The binder covered a surface of its target, a toluene monooxygenase protein from Actinomycetota, where largely hydrophobic strands lay between loops and one side of a helix. It was a nanobody, and both chains were numbered sequentially, without an antibody numbering scheme. All structures and binding effects were computed, not measured.

Target sequence: MALMPVQGQVLGDFVINLVPIDSEDSMDVVAEKIAYHSVNRRVAKQDKPLRVRHHGHVLPRDATAESAGVGALDYLEAFYSDGAP

Starting binder: QVQLVESGGGLVQAGGSLRLSCAASGSISSFDVVGWYRQAPGKQRELVAAITSGGSTGYADSVKGRFTISRGNAKNTVYLQMNSLSVEDTAVYYCAASKLGPYGANLGGEENSYWGQGTQVTVSS

In silico complex, binder last:
Amino acid sequence: MALMPVQGQVLGDFVINLVPIDSEDSMDVVAEKIAYHSVNRRVAKQDKPLRVRHHGHVLPRDATAESAGVGALDYLEAFYSDGAP
Amino acid sequence: QVQLVESGGGLVQAGGSLRLSCAASGSISSFDVVGWYRQAPGKQRELVAAITSGGSTGYADSVKGRFTISRGNAKNTVYLQMNSLSVEDTAVYYCAASKLGPYGANLGGEENSYWGQGTQVTVSS
Repeated sequence: MALMPVQGQVLGDFVINLVPIDSEDSMDVVAEKIAYHSVNRRVAKQDKPLRVRHHGHVLPRDATAESAGVGALDYLEAFYSDGAP
Repeated sequence: QVQLVESGGGLVQAGGSLRLSCAASGSISSFDVVGWYRQAPGKQRELVAAITSGGSTGYADSVKGRFTISRGNAKNTVYLQMNSLSVEDTAVYYCAASKLGPYGANLGGEENSYWGQGTQVTVSS
């Protein structure tokens, strides 16, 4: 397991977490890790997919942290998508 | 129980270099990450560099290519080499040893970390 800390925040939360991800984690897995301490606490859970935004771009759900070029300590925002794939 | 002490700060001319040390009074091997943070006057504390227990490193965009974090062989000392310093790097620098768990922890949170008392870095133009 290649531990890589990133700065993760759920849209609507004021808390930023330092989140350990694996370079091979998909963006779905990354989003779940970012959401773990925020959703059902400061942000309501929604019945929609969580997506990850990196440097202003929404990343494909099946992209890995490595393939998407996510680096250690990069800021990632997780947000509920209104249906975009 | 761990105590952390930062050293190596001081006054340096722009373009210069400093090496900060973070010495631990005990083992920090049980922590997931040791990070260097900084806080400039009137600003919030920010994470600038981190090293994991496995040796992986990461840097804030503002310091990439200029700063290098490393760990001493005994795993009780963590260093921050700071090159090409500018006035914007002026801040109090803190080290912290943190437990993240599998899903992370609050950035800069006090409940999951042991903090040093800080060392001042001042960069003159």

The binder's CDR3 loop formed backbone hydrogen bonds from A105 and L107 to the backbone of target L18 and I16, and from G104 and N106 to target H37 and N17. Binder L47 and A50 rested against target L73, while binder D61 and K64 lay near target D74, the lysine forming a salt bridge.

The first mutant carried T52L in CDR2, where threonine touched target L3 and P5. Bearing this substitution, the binder was predicted to bind about as strongly as before. Leucine kept both contacts and reached target M4, but binder N106 lost its hydrogen bond, perhaps offsetting the added packing. Threonine stayed.

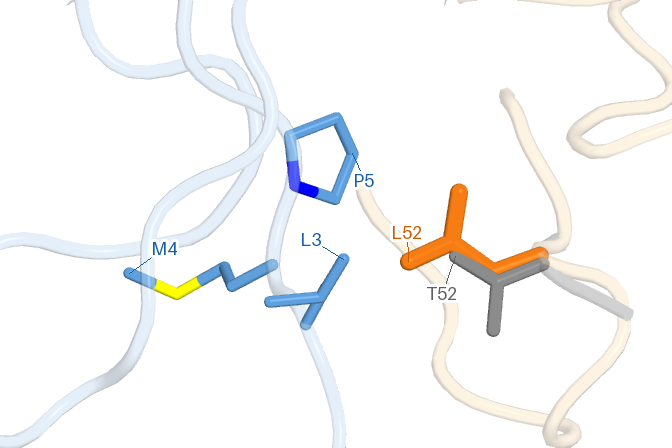
T52L, with the old side chain in gray, the new one in orange, and target L3, M4 and P5 in blue. In every panel, a dashed line is a polar contact in that particular model; the text follows the consensus of the predictions, so the two can differ.

T52F exchanged the same threonine, beside target L3 and P5, for an aromatic ring. Placed in the starting design, it shifted predicted binding unfavorably. The complex could not be modelled reliably, so crowding by the ring was only a possibility.

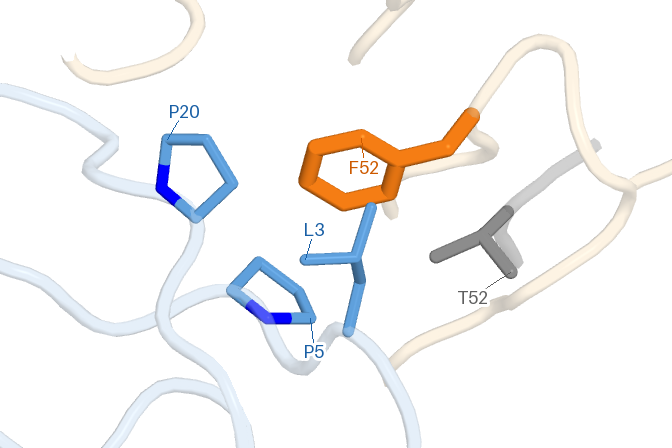
T52F with target L3, P5 and P20.

Y103W enlarged the CDR3 tyrosine that lay against K33 and Y36 of the target helix. It left the modelled hold about as it was and was not kept. Tryptophan preserved those contacts, adding target E32 and a backbone hydrogen bond to target H37 without evident benefit.

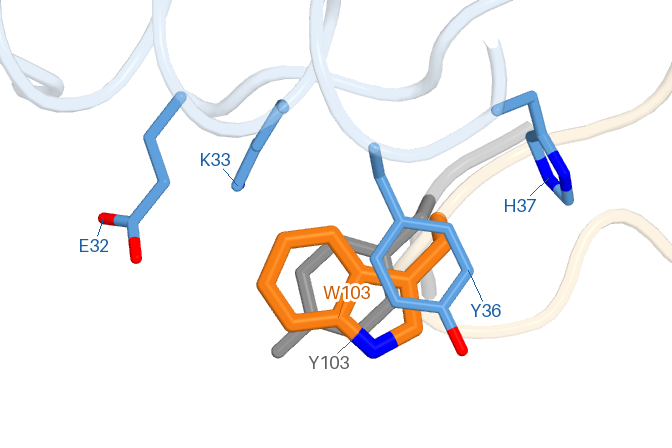
Y103W with target E32, K33, Y36 and H37.

Y103F removed the hydroxyl from that tyrosine on target K33 and Y36. The result was near parity in predicted affinity, and tyrosine stayed. Phenylalanine touched the same residues, suggesting that an aromatic ring sufficed in this background.

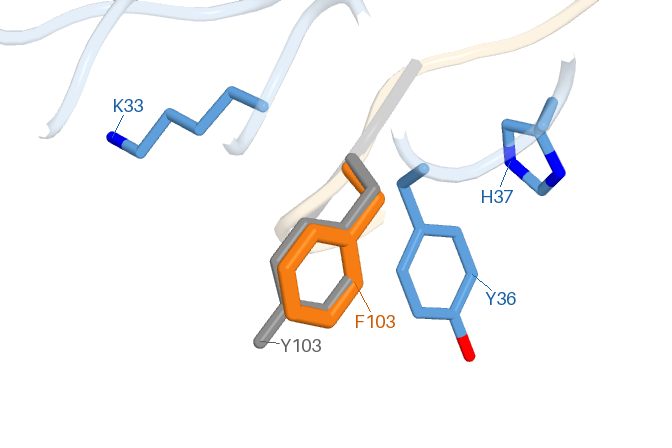
Y103F with target K33, Y36 and H37.

G108F replaced a CDR3 glycine that had no lasting contact with the target. Assessed against the target, this mutant showed a gain in predicted affinity and became the best design so far. Phenylalanine found no stable partner either, so contacts did not explain the gain. Glycine is unusually flexible, and replacing it may have steadied the loop.

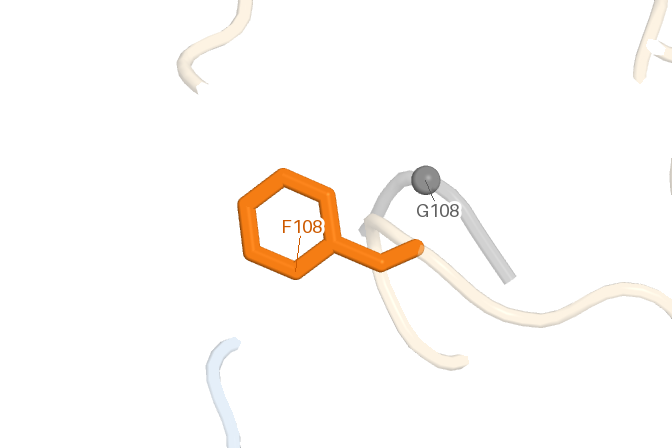
G108F, with no target residue close enough to show.

G58Y, added to the G108F design, altered a CDR2 glycine that grazed target A72 and L73. With this substitution, the binder was predicted to bind far less strongly. No dependable structure emerged, though tyrosine may have lacked room so close to the target loop.

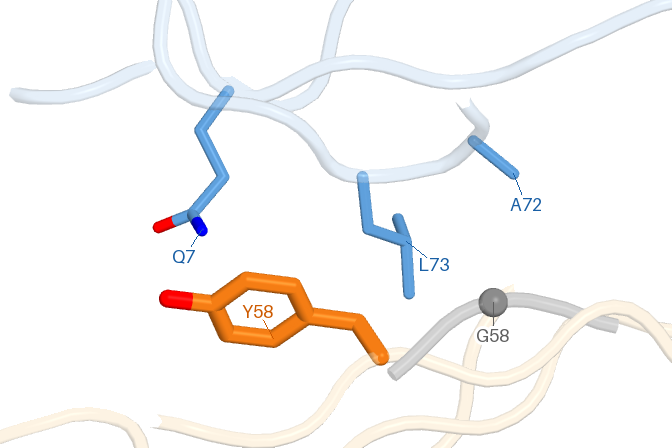
G58Y with target Q7, A72 and L73.

D32Y replaced a CDR1 aspartate that had no consistent target partner. In the best design so far, it moved computed binding in an unfavorable direction. Tyrosine only brushed target P20, and the binder shifted. Binder V33, L47 and A50 gained contacts, but these apparently did not make up for binder L100 leaving target L18 and P20.

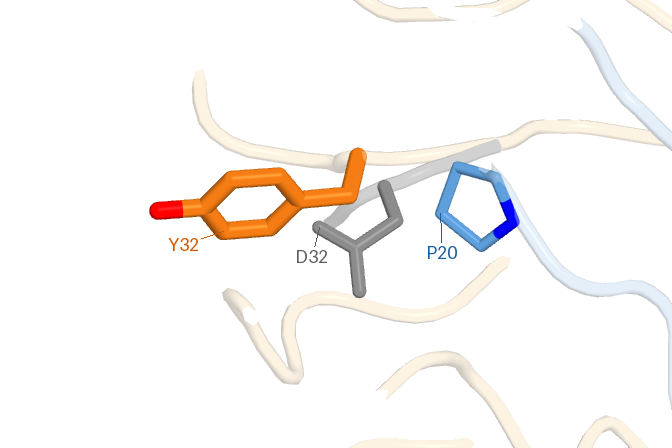
D32Y with target P20, the old binder superimposed on the new pose.

N106R changed a CDR3 asparagine that touched target V15 and hydrogen-bonded through its backbone to target N17. It left the predicted hold much looser than in the best design so far. Both interactions survived, but the arginine sat near target R42, making repulsion between positive charges a likely cause.

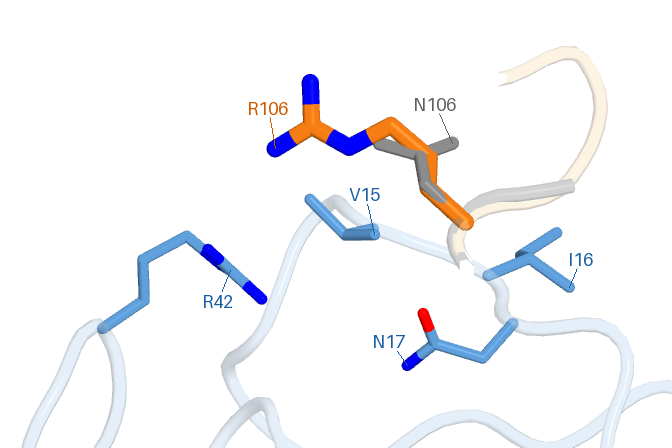
N106R with target V15, I16, N17 and R42.

G101K put lysine in place of a CDR3 glycine that skimmed target P20. A large loss of predicted affinity followed. Lysine made the same faint contact, while binder L47 lost one with target L18. The loop may have needed a backbone shape that glycine adopts more easily than other residues.

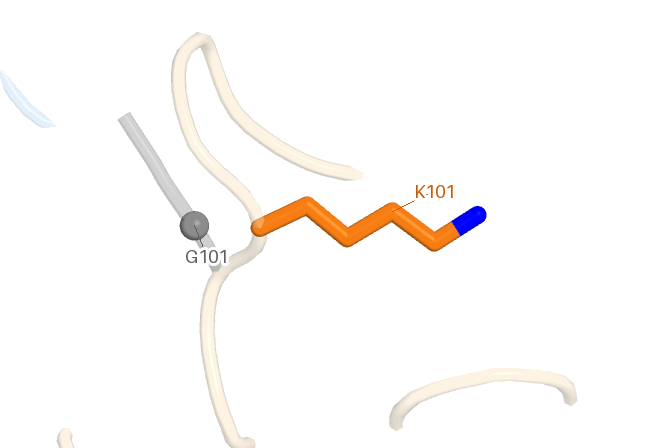
G101K, with no target residue near enough to draw.

P102E replaced the neighboring proline, which lightly touched target P20 and K33. Modelled against the target, the mutant gained affinity, and G108F+P102E became the best design so far. Glutamate made the same light contacts, leaving the cause open. Attraction to target K33 or a more relaxed backbone was plausible, although no salt bridge appeared.

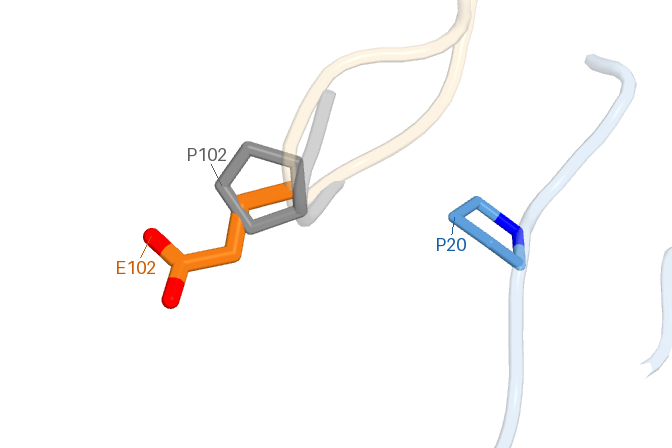
P102E with target P20.

T52F was then tried in this new background, where the threonine rested on target P5. Carrying it, the binder was expected to bind much less strongly. Phenylalanine touched target M4 as well as P5, so lost contacts were not the explanation. Since leucine had been tolerated earlier, a rigid ring may have been the wrong shape here.

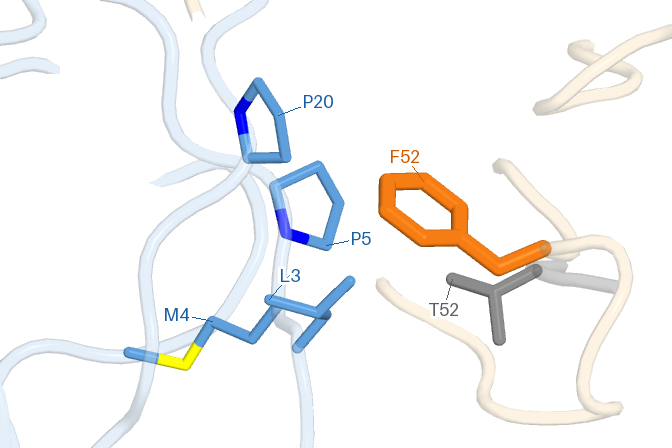
T52F with target L3, M4, P5 and P20.

G58Y also returned, at the glycine bordering target A72 and L73. Placed in the best design so far, it shifted predicted binding sharply for the worse. Tyrosine settled on target L73, but binder L47 and A50 lost that residue, and L47 also left target L18. The ring seemed to displace hydrophobic packing worth more than the contacts gained elsewhere.

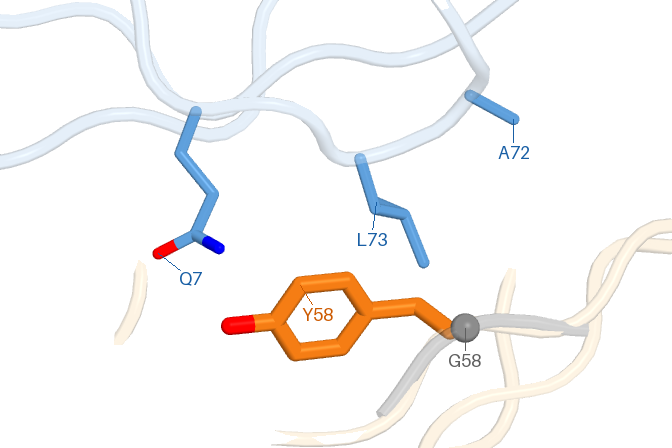
G58Y with target Q7, A72 and L73, the old binder superimposed on the new pose.

Y103E swapped the ring on target K33 and Y36 for an acidic side chain. It left the modelled hold far looser. Despite the target lysine, glutamate found no lasting partner, and the binder moved, separating its A50 from target L73 and its L100 from target L18. Opposite charge apparently could not replace a broad packing surface.

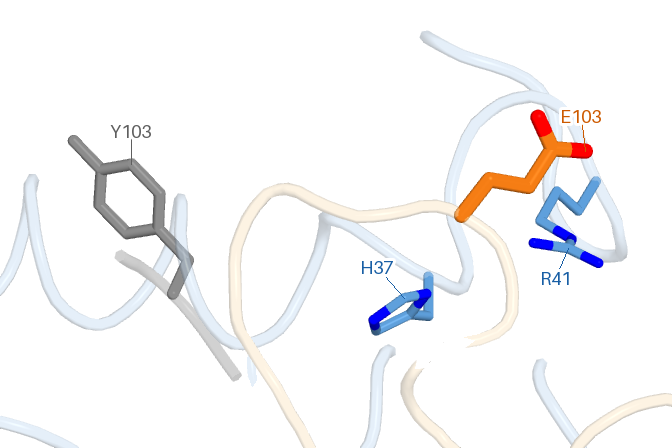
Y103E with target H37 and R41, the old binder superimposed on the new pose.

L100Y replaced the CDR3 leucine seated on target L18 and P20. The outcome was a steep loss of predicted affinity. Tyrosine made no stable contact, and the binder repositioned, gaining some strand contacts but losing its G104 hydrogen bond and its A50 contact with target L73. This nonpolar patch probably suited a compact aliphatic side chain better.

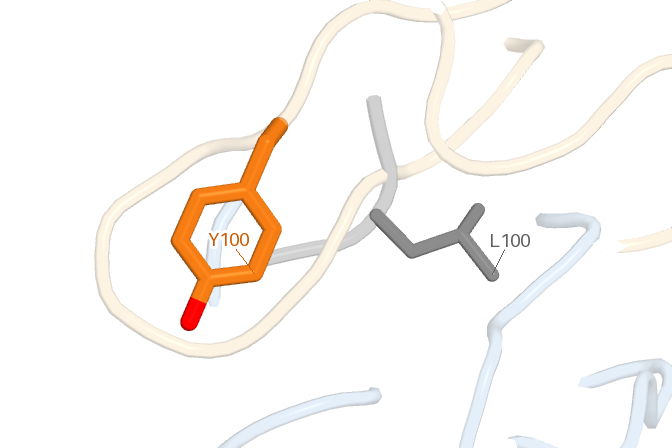
L100Y, the old binder superimposed on the new pose, with no target residue close enough to show.

Y103F was revisited with G108F+P102E in place, the tyrosine still lying on target K33 and Y36. Evaluated against the target, this mutant showed a large drop in computed affinity. Phenylalanine no longer held the helix, and binder N106 lost target V15. The altered loop may have depended more on tyrosine itself, a reminder that a neutral substitution need not stay neutral.

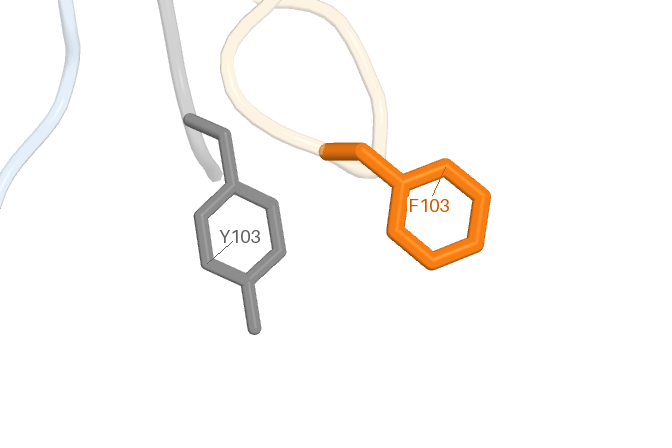
Y103F, the old binder superimposed on the new pose, with no target residue near enough to draw.

Y103W was likewise retried at the tyrosine facing target K33 and Y36. Bearing it, the binder was predicted to bind far less strongly. Tryptophan retained both partners, so the contacts offered no explanation, though the result fitted a loop that had grown more selective.

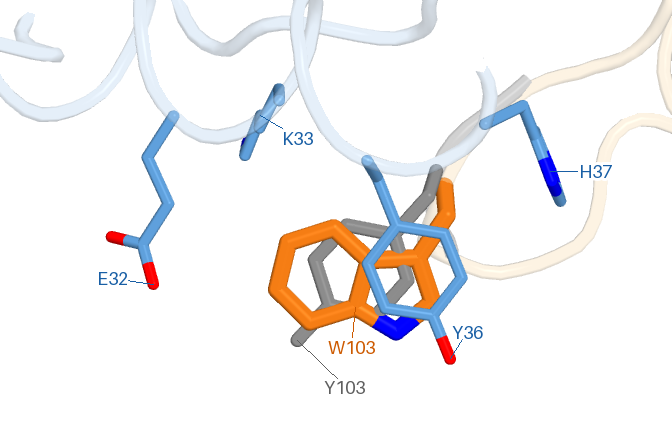
Y103W with target E32, K33, Y36 and H37.

Y103R put a positive charge where tyrosine met target K33 and Y36. Introduced into the best design so far, it shifted modelled binding very unfavorably. Arginine only grazed target Y36, and the binder moved, gaining a hydrogen bond from its S56 to the target L3 backbone but losing contacts with target L18, H37 and L73. Poorer packing, perhaps with repulsion from target K33, was the likely reason.

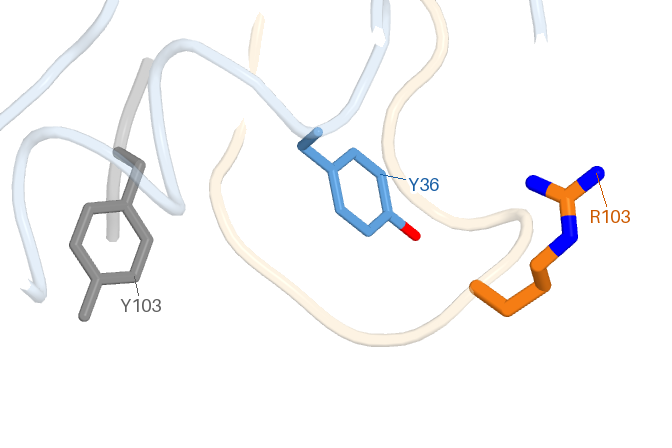
Y103R with target Y36, the old binder superimposed on the new pose.

G101N gave a small polar side chain to the glycine at the edge of target P20. It left the predicted hold much looser. Asparagine made no persistent contact, binder L100 lost target L18, and binder N106 lost target V15 and N17. Together with G101K, this suggested a need for glycine's small size or flexibility, rather than a problem of charge.

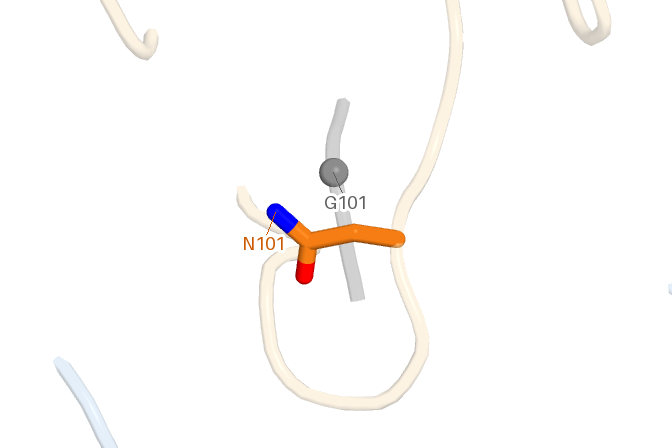
G101N, with no target residue close enough to show.

S98K replaced a CDR3 serine that had no regular contact with the target. It brought a gain in predicted affinity and was kept. Lysine just reached target L18 and formed no salt bridge, too little to explain the improvement.

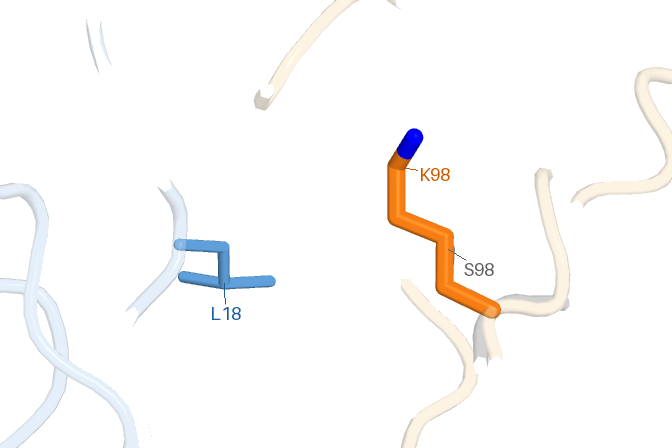
S98K with target L18.

The best design overall was S98K+P102E+G108F, which had a confidently modelled interface and was predicted to bind far better than the starting binder.

Final binder: QVQLVESGGGLVQAGGSLRLSCAASGSISSFDVVGWYRQAPGKQRELVAAITSGGSTGYADSVKGRFTISRGNAKNTVYLQMNSLSVEDTAVYYCAAKKLGEYGANLFGEENSYWGQGTQVTVSS

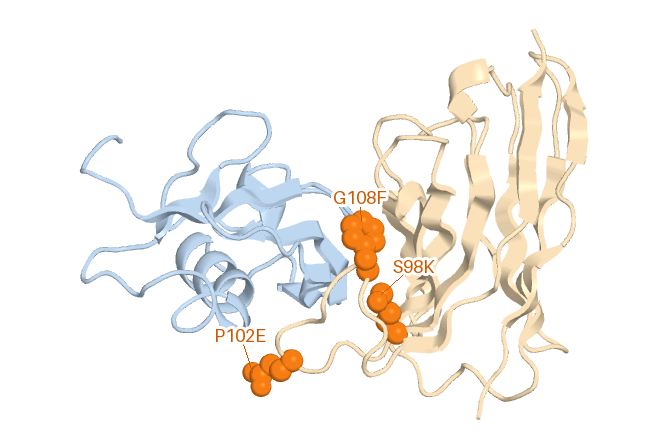
The final complex, with the target in pale blue, the binder in pale orange and the S98K+P102E+G108F side chains as orange spheres.

The predictions favored a binder whose CDR3 paired its backbone with target I16 and L18 through A105 and L107, set leucine at position 100 on target L18 and P20, and laid tyrosine at 103 against target K33 and Y36. Binder L47 and A50 supplied nonpolar packing on target L73, and a modest side chain at 52 suited target P5. The predicted gains came from binder positions with little or no direct contact: lysine at 98, glutamate at 102 and phenylalanine at 108. The models also favored keeping binder G58 and G101, and avoiding tyrosine at 32 or 100, phenylalanine at 52, a positive charge at 106 near target R42 and, once the loop had changed, even conservative replacements of Y103.